# A nanobody against a 2Fe-2S ferredoxin

An exposed phenylalanine on a short, acidic helix marks this site on a 2Fe-2S ferredoxin from Alphaproteobacteria. The binder is a nanobody (VHH) of 123 residues. Structures and binding effects alike are computed here, and none has been tested by experiment.

Target sequence: MFQLIFILPDGTETLLSVHPGTNVMDVAISNDIEGISANCRGNCACSTCHVYVEPEWLERVGVASGMEEDILDFAPDAKPESRLCCQLVMSKPLDGLRLRIPDWQRWN

Starting nanobody: QVQLQESGGGLVQAGGSLRLSCTASGRTSGISAMGWFRQAPGKEREFVATVRWSDGSTDYADSVKGRFTISRDNAKNTVYLQMNSLKPEDTAVYYCAASVIIDYVRRTKEVYWGQGTQVTVSS

The two are predicted to dock like this:
Amino acid sequence: MFQLIFILPDGTETLLSVHPGTNVMDVAISNDIEGISANCRGNCACSTCHVYVEPEWLERVGVASGMEEDILDFAPDAKPESRLCCQLVMSKPLDGLRLRIPDWQRWN
Amino acid sequence: QVQLQESGGGLVQAGGSLRLSCTASGRTSGISAMGWFRQAPGKEREFVATVRWSDGSTDYADSVKGRFTISRDNAKNTVYLQMNSLKPEDTAVYYCAASVIIDYVRRTKEVYWGQGTQVTVSS
Repeated sequence: MFQLIFILPDGTETLLSVHPGTNVMDVAISNDIEGISANCRGNCACSTCHVYVEPEWLERVGVASGMEEDILDFAPDAKPESRLCCQLVMSKPLDGLRLRIPDWQRWN
Repeated sequence: QVQLQESGGGLVQAGGSLRLSCTASGRTSGISAMGWFRQAPGKEREFVATVRWSDGSTDYADSVKGRFTISRDNAKNTVYLQMNSLKPEDTAVYYCAASVIIDYVRRTKEVYWGQGTQVTVSS
């Protein structure tokens, strides 16, 4: 089991235990994380799974490229540390990963 | 600063074609990319296609590859989406988007959206 932390816009942290190889978007959906939508299907077709990678994790996670970068070009307030969480898979180097949820992804 | 105007939506039977247009006006000198997104009822807005302004390169969502083609006319600040072999699942509001560089030192971008145009594909 690896640990994954979501940081909500109000600063609240949600710590989750996840199995190796689990898609980060699937974790967020299964745990009702505010601001992440269930409609993304793993081909980078969805802009509602936008997260910021915390600074200490950037090197291990890497930056967006290809179609993910194209979609992030149109995401509000996209930053160099932006990723689409549907493109992140939990692995041993990412045990303890910290991701911040953008404000505008709330369903309300 | 930038206004986007879509046109070309409508009702079409499955297997048919439509061509969407989107024209950018206002302070358009910083446009770095334009593209199309769509939102079906009860679903989140999803990426459809993009074209980069620097080199004209294009990219598409897998669900539309081979059926949709994005193109641009730089002189008119206009992008087009040619939609062929339409399916009922292509029914959505289609939104034009433009990414505009507003600070070249900080590489800050703003994103502008059109009002959307309805595409309805009947079976």

Numbering runs sequentially along each chain and follows no antibody scheme. The phenylalanine is the target's F74, initially surrounded by the binder's A33, F37, T50, A97, S99 and V111. Beside it, the target's D70 and D73 form salt bridges with binder R52. Every swap is in the binder, and each mutant is built on and compared with the current lead, the best design so far.

## CDR3 along the target's helix and loop

Let's talk about E110P. It is predicted to help binding. Neither glutamate nor proline makes a steady target contact at this CDR3 position, but the pose shifts. Binder K109 gains main-chain hydrogen bonds to the target's D77, and framework F47 reaches the target's D70, while framework E44 leaves the target's S37 and T48. Proline restricts the backbone and may hold its neighbor in a bonding position; shedding a negative charge near an acidic surface could also help. This mutant becomes the current lead.

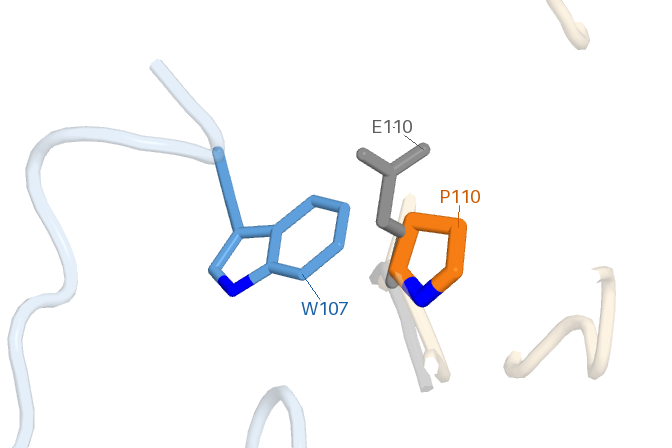
E110P near the target's W107, with the old binder laid onto the new pose, the old side chain in gray, the new one in orange and target residues in blue. Throughout, dashed lines are the polar contacts of just the one model drawn; the description keeps to bonds found in a majority of the models.

Checked P110G in silico; it looks like a downgrade. Glycine makes no steady contact either, and binder K109 loses a main-chain hydrogen bond to the target's D77. Both residues are uncharged, so the difference suggests that proline's stiffness matters. Proline stays.

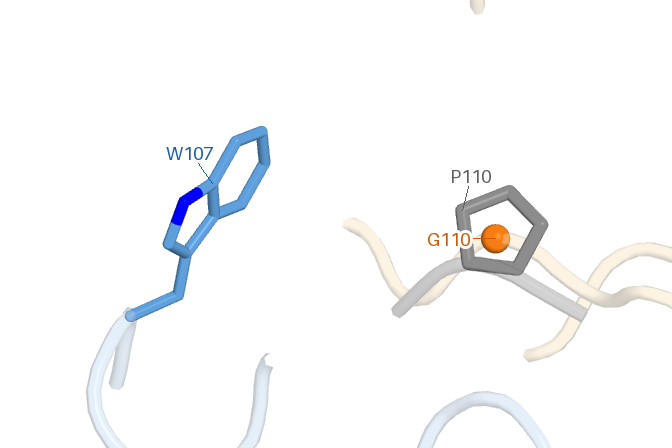
P110G, shown with the target's W107.

V111I may render the binder less potent than the current lead, going by the model. Isoleucine covers the same target residues as valine, F74, A75 and P76, but the backbone-to-backbone bond between binder K109 and target D77 disappears. The extra methyl group perhaps nudges CDR3 out of register. Valine is kept.

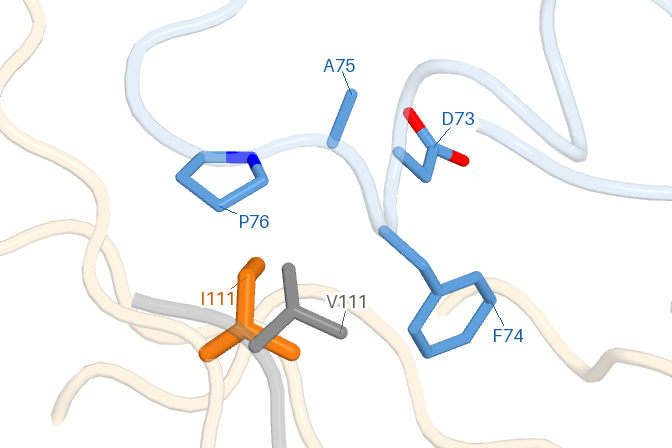
V111I beside the target's D73, F74, A75 and P76.

With K109A, the modeled interaction is essentially undisturbed. Lysine hydrogen-bonds to the backbone of the target's L72, D73 and A75. Alanine gives that up but keeps the main-chain bonds to target D77, which suggests that the long, charged side chain brings little net benefit. The current lead retains lysine.

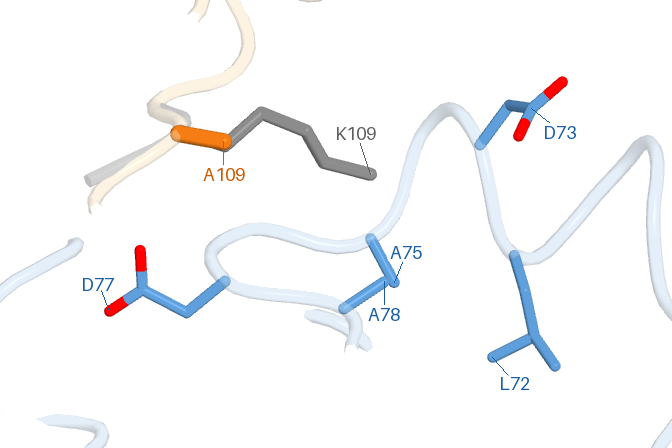
K109A with the target's L72, D73, A75, D77 and A78.

Note: K109F is expected to weaken the complex. Phenylalanine loses the main-chain bonds to target D77 along with lysine's other hydrogen bonds, and only grazes the target's P76, D77 and A78. Set against alanine, this suggests that a bulky ring keeps the two backbones apart. The swap is dropped.

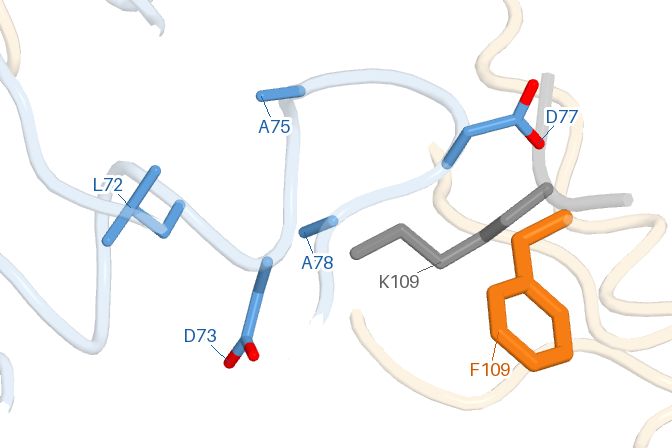
K109F with the target's L72, D73, A75, D77 and A78.

Consider S99R, which worsens predicted binding sharply. The CDR3 serine hydrogen-bonds to the backbone of target D73 and lies against F74. With arginine, the model cannot place the binder reliably, so there are no new contacts to interpret. A positive charge might seem suited to an acidic helix, but there is probably too little room here. Serine stays.

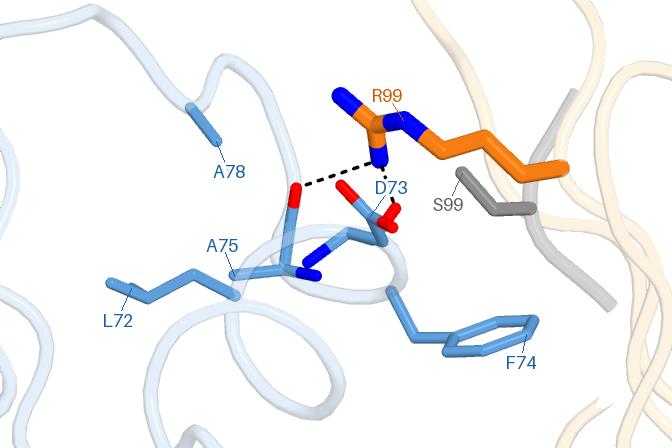
S99R with the target's L72, D73, F74, A75 and A78.

Let's talk about K109S. It helps binding in the model. Like alanine, serine gives up lysine's bonds to the target's L72, D73 and A75 and preserves the main-chain bonds to D77. It also adds a hydrogen bond from its hydroxyl to the backbone of that aspartate, which plausibly explains why it gains where alanine only breaks even. S109 joins the current lead.

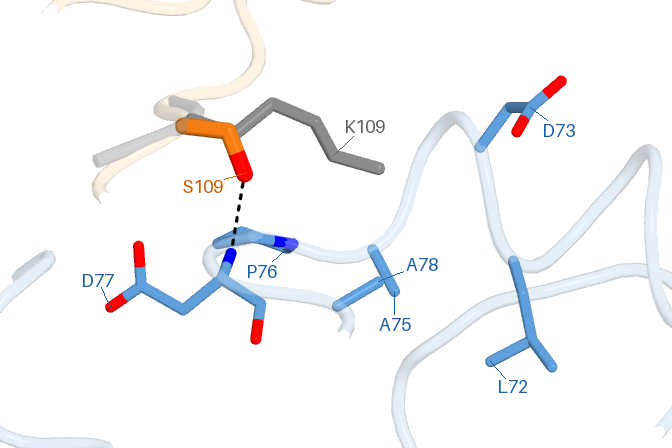
K109S alongside the target's L72, D73 and A75 through A78.

## CDR2 and the acidic helix

Checked D59G computationally; it looks like an upgrade. The CDR2 aspartate sits against the target's D70, bringing like charges together, whereas glycine makes almost no contact. Binder A33 now packs against target D73 and binder T50 hydrogen-bonds to it, although binder S99 slips off target F74. Relief of repulsion likely lets this side of the nanobody settle onto the helix. G59 is carried forward.

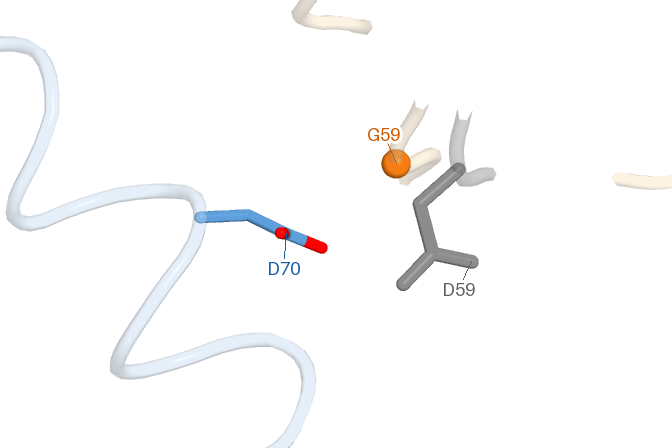
D59G opposite the target's D70.

G59S+A97G may render the binder far less potent, according to the prediction. Serine gains a hydrogen bond to target D70 and packs against it and M67, while glycine at CDR3 position 97 all but loses alanine's contact with target F74. The pose shifts: the framework picks up the target's S37, A45 and W107, but binder F47 and T50 lose their packing on D70, and binder A33 its packing on D73. A gap beside the phenylalanine could be responsible, though neither swap is tested alone. Both are discarded.

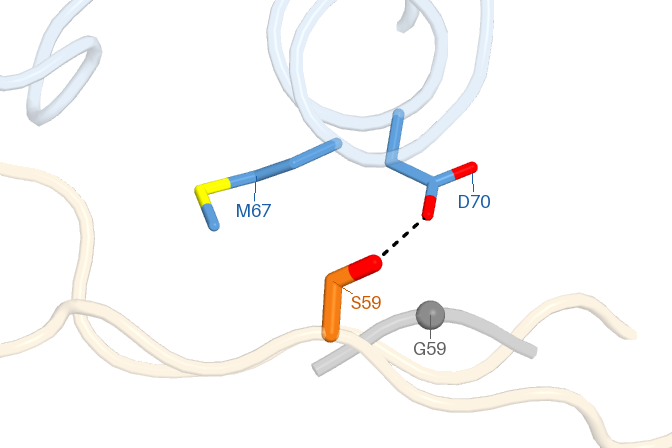
The G59S swap with the target's M67 and D70.

## CDR3 and the target's C-terminal tail

Due to P110V, the predicted interaction is undermined. In the current lead, the proline now rests on the target's W107. Valine does too, and binder S99 even regains target F74, so the contacts do not explain the decline. As with glycine, the missing backbone constraint is a reasonable guess. Proline remains.

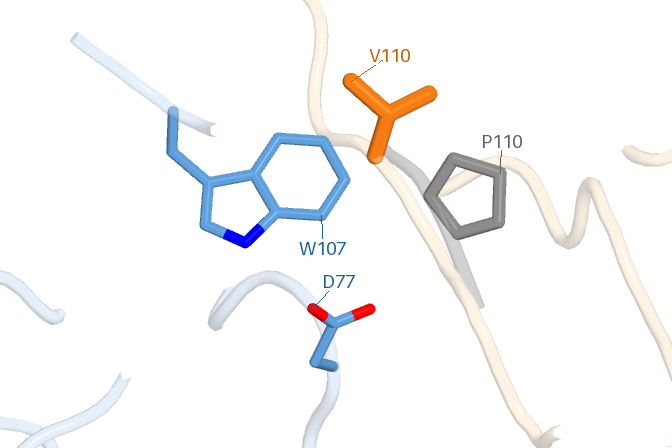
P110V with the target's D77 and W107.

Note: R107Y+T108I is expected to strengthen the complex. At binder position 107, arginine touches the target's K79, and tyrosine extends that contact to P80. Isoleucine keeps threonine's contact with the target's W107 and adds the target's R106, while framework E44 gains target C40. Tyrosine removes a positive charge next to a lysine and offers a ring to a proline, and isoleucine adds nonpolar surface against a tryptophan. Either swap could supply the gain, and both enter the current lead.

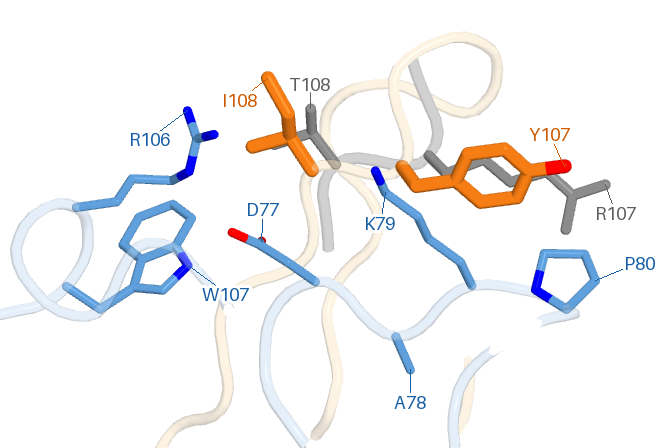
R107Y+T108I with the target's D77, A78, K79, P80, R106 and W107.

## The F74 pocket and the CDR3 edge

Consider G35L, which greatly worsens modeled binding. This CDR1 glycine only brushes the target's F74, which might suggest a cavity to fill. With leucine, however, no dependable pose emerges. The absence of a side chain probably leaves space that the target's ring or the neighboring binder residues need. Glycine stays.

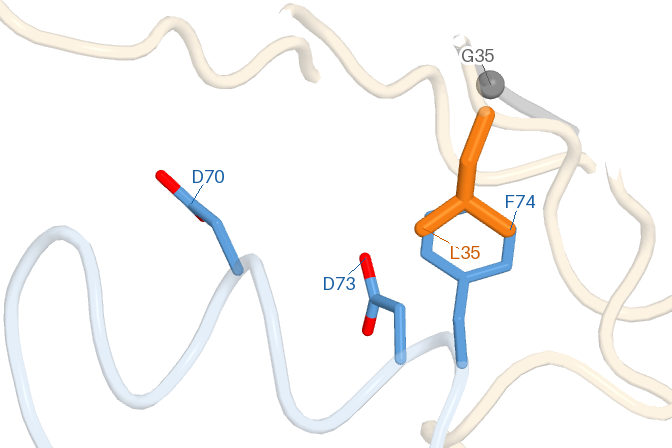
G35L, laid onto the earlier design's pose, with the target's D70, D73 and F74.

Let's talk about S109K+P110E. It is predicted to hurt binding badly. The pair restores the starting residues: lysine bonds to the backbone of the target's L72 and D73, but serine's bonds to D77 vanish, and glutamate loses proline's contact with target W107. Binder I108 also leaves that tryptophan, and binder T50 and R52 lose contacts with target D73, though S99 regains the target's F74. The result agrees with the earlier single swaps at both positions, and the pair is dropped.

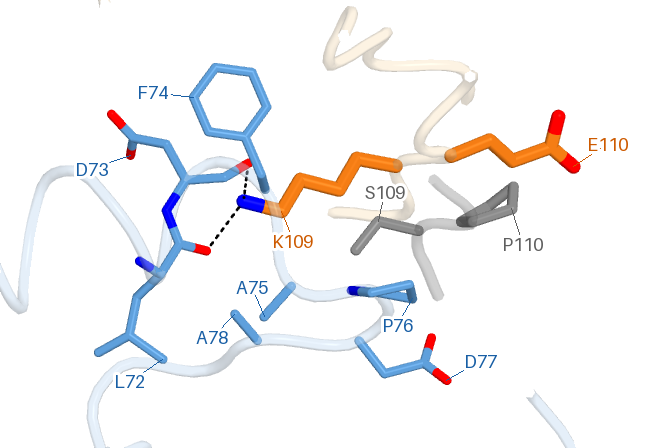
S109K+P110E beside the target's L72 through A78.

Checked M34R in silico; it looks like a step down. Methionine and arginine both scarcely reach the target's F74, so the contacts offer no explanation. This CDR1 position usually points into the nanobody core, where a charge would be unwelcome. Methionine is retained.

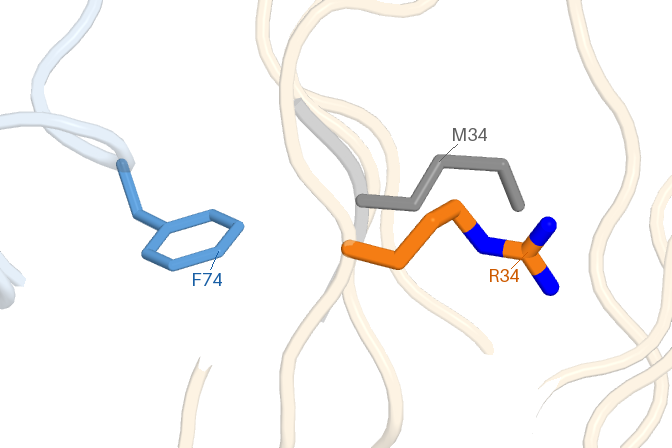
M34R near the target's F74.

A33M may leave the binder much less potent than the current lead, the model suggests. Methionine touches the target's D73 and F74 just as the CDR1 alanine does. However, binder T50 loses its hydrogen bond to D73, and binder R52 loses both its salt bridge with target D70 and its packing on D73. The longer side chain seems to crowd these polar partners, so alanine stays.

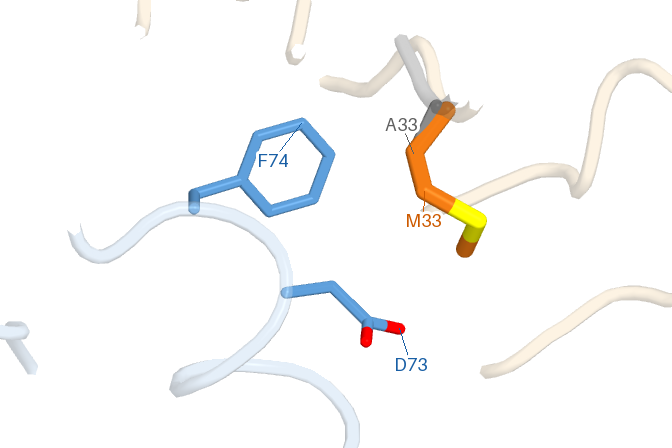
A33M against the target's D73 and F74.

Due to S99I+Y107W, the computed interaction is severely undermined. The binder adopts a different pose. Isoleucine trades serine's bond to the backbone of target D73 for packing on the target's A45, I71 and F74. The new tryptophan lies far from tyrosine's partners, target K79 and P80, bonding to the backbone of N43 and touching M67, E68, I71 and Q87. Bulk at position 99 is a suspect, given the arginine result, but the two swaps cannot be separated. Neither is kept.

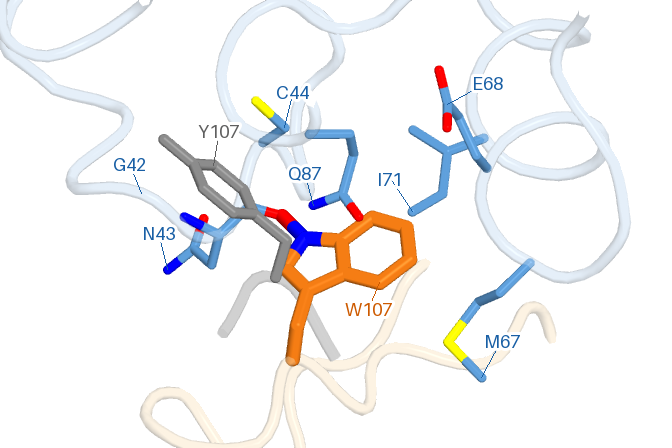
The Y107W swap, with the old binder laid onto the new pose, among the target's N43, M67, E68, I71 and Q87.

Note: S109D is expected to weaken the complex substantially. Of serine's bonds to target D77, only the backbone-to-backbone one survives, and the new carboxylate sits close to that of D77. Binder Y107 also comes away from the target's K79 and P80. Charge repulsion probably pushes this stretch of CDR3 outward. Serine remains.

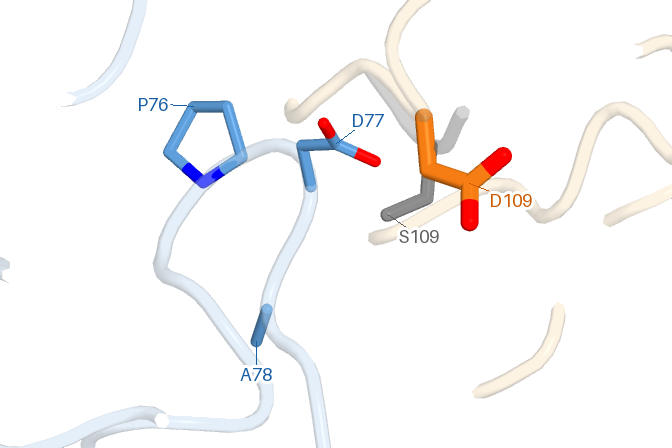
S109D with the target's P76, D77 and A78.

Consider A33R+I108R, which makes predicted binding far worse. R33 keeps alanine's contacts and adds a salt bridge to target D73, but the binder's T50 bond to D73 and R52 bridge to D70 are lost, as they are with methionine. R108 abandons isoleucine's packing on the target's R106 and W107 and merely skims D77, and binder E44 leaves target C40. Either swap could be costly, and the new salt bridge evidently does not compensate. Both are set aside.

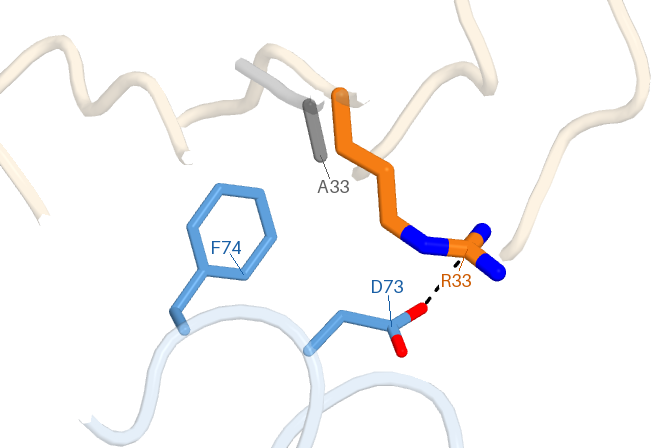
The A33R swap with the target's D73 and F74.

## The resulting complex

The best design overall carries D59G+R107Y+T108I+K109S+E110P. It is predicted to bind far better than the starting nanobody, and its interface is modeled with confidence.

Final nanobody: QVQLQESGGGLVQAGGSLRLSCTASGRTSGISAMGWFRQAPGKEREFVATVRWSDGSTGYADSVKGRFTISRDNAKNTVYLQMNSLKPEDTAVYYCAASVIIDYVRYISPVYWGQGTQVTVSS

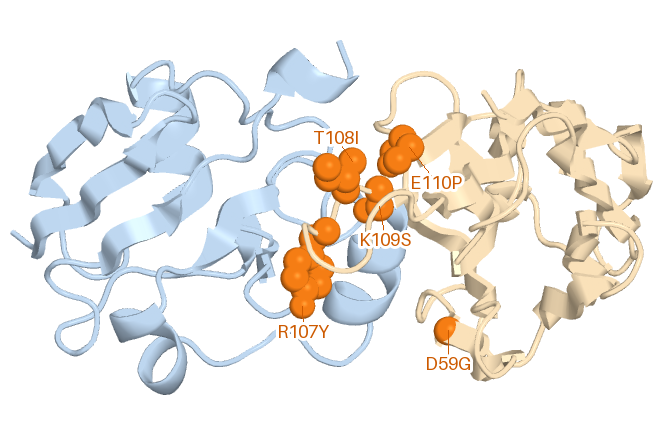
The whole final complex, with the target in pale blue, the binder in pale orange and the side chains that differ from the start as orange spheres.

## What this target wants

The predictions favor a close-fitting pocket for the target's F74, lined by binder A33, F37, T50, A97 and V111, with G35 left bare and a small, polar S99 bonding to the backbone of target D73. Framework F47 supplies aromatic packing on the target's M67, D70 and I71, plus a backbone bond to A45. The target's D70 and D73 are met by the positive charge of binder R52 and the hydroxyl of T50, with glycine preferred to aspartate at binder position 59.

Along CDR3, the models favor a small hydroxyl side chain at 109 to pair with target D77 and a rigid proline at 110. Tyrosine at 107 and isoleucine at 108, supported only as a pair, cover the target's K79 and P80 and its R106 and W107, respectively.

The predictions argue against acidic side chains facing the target's D70 or D77, larger residues at binder positions 33, 35, 99 and 111, a phenylalanine ring at 109, and a charge at 34. Even on this acidic surface, no mutant that adds an arginine is predicted to bind better; fit and backbone hydrogen bonding appear to matter more than extra positive charge.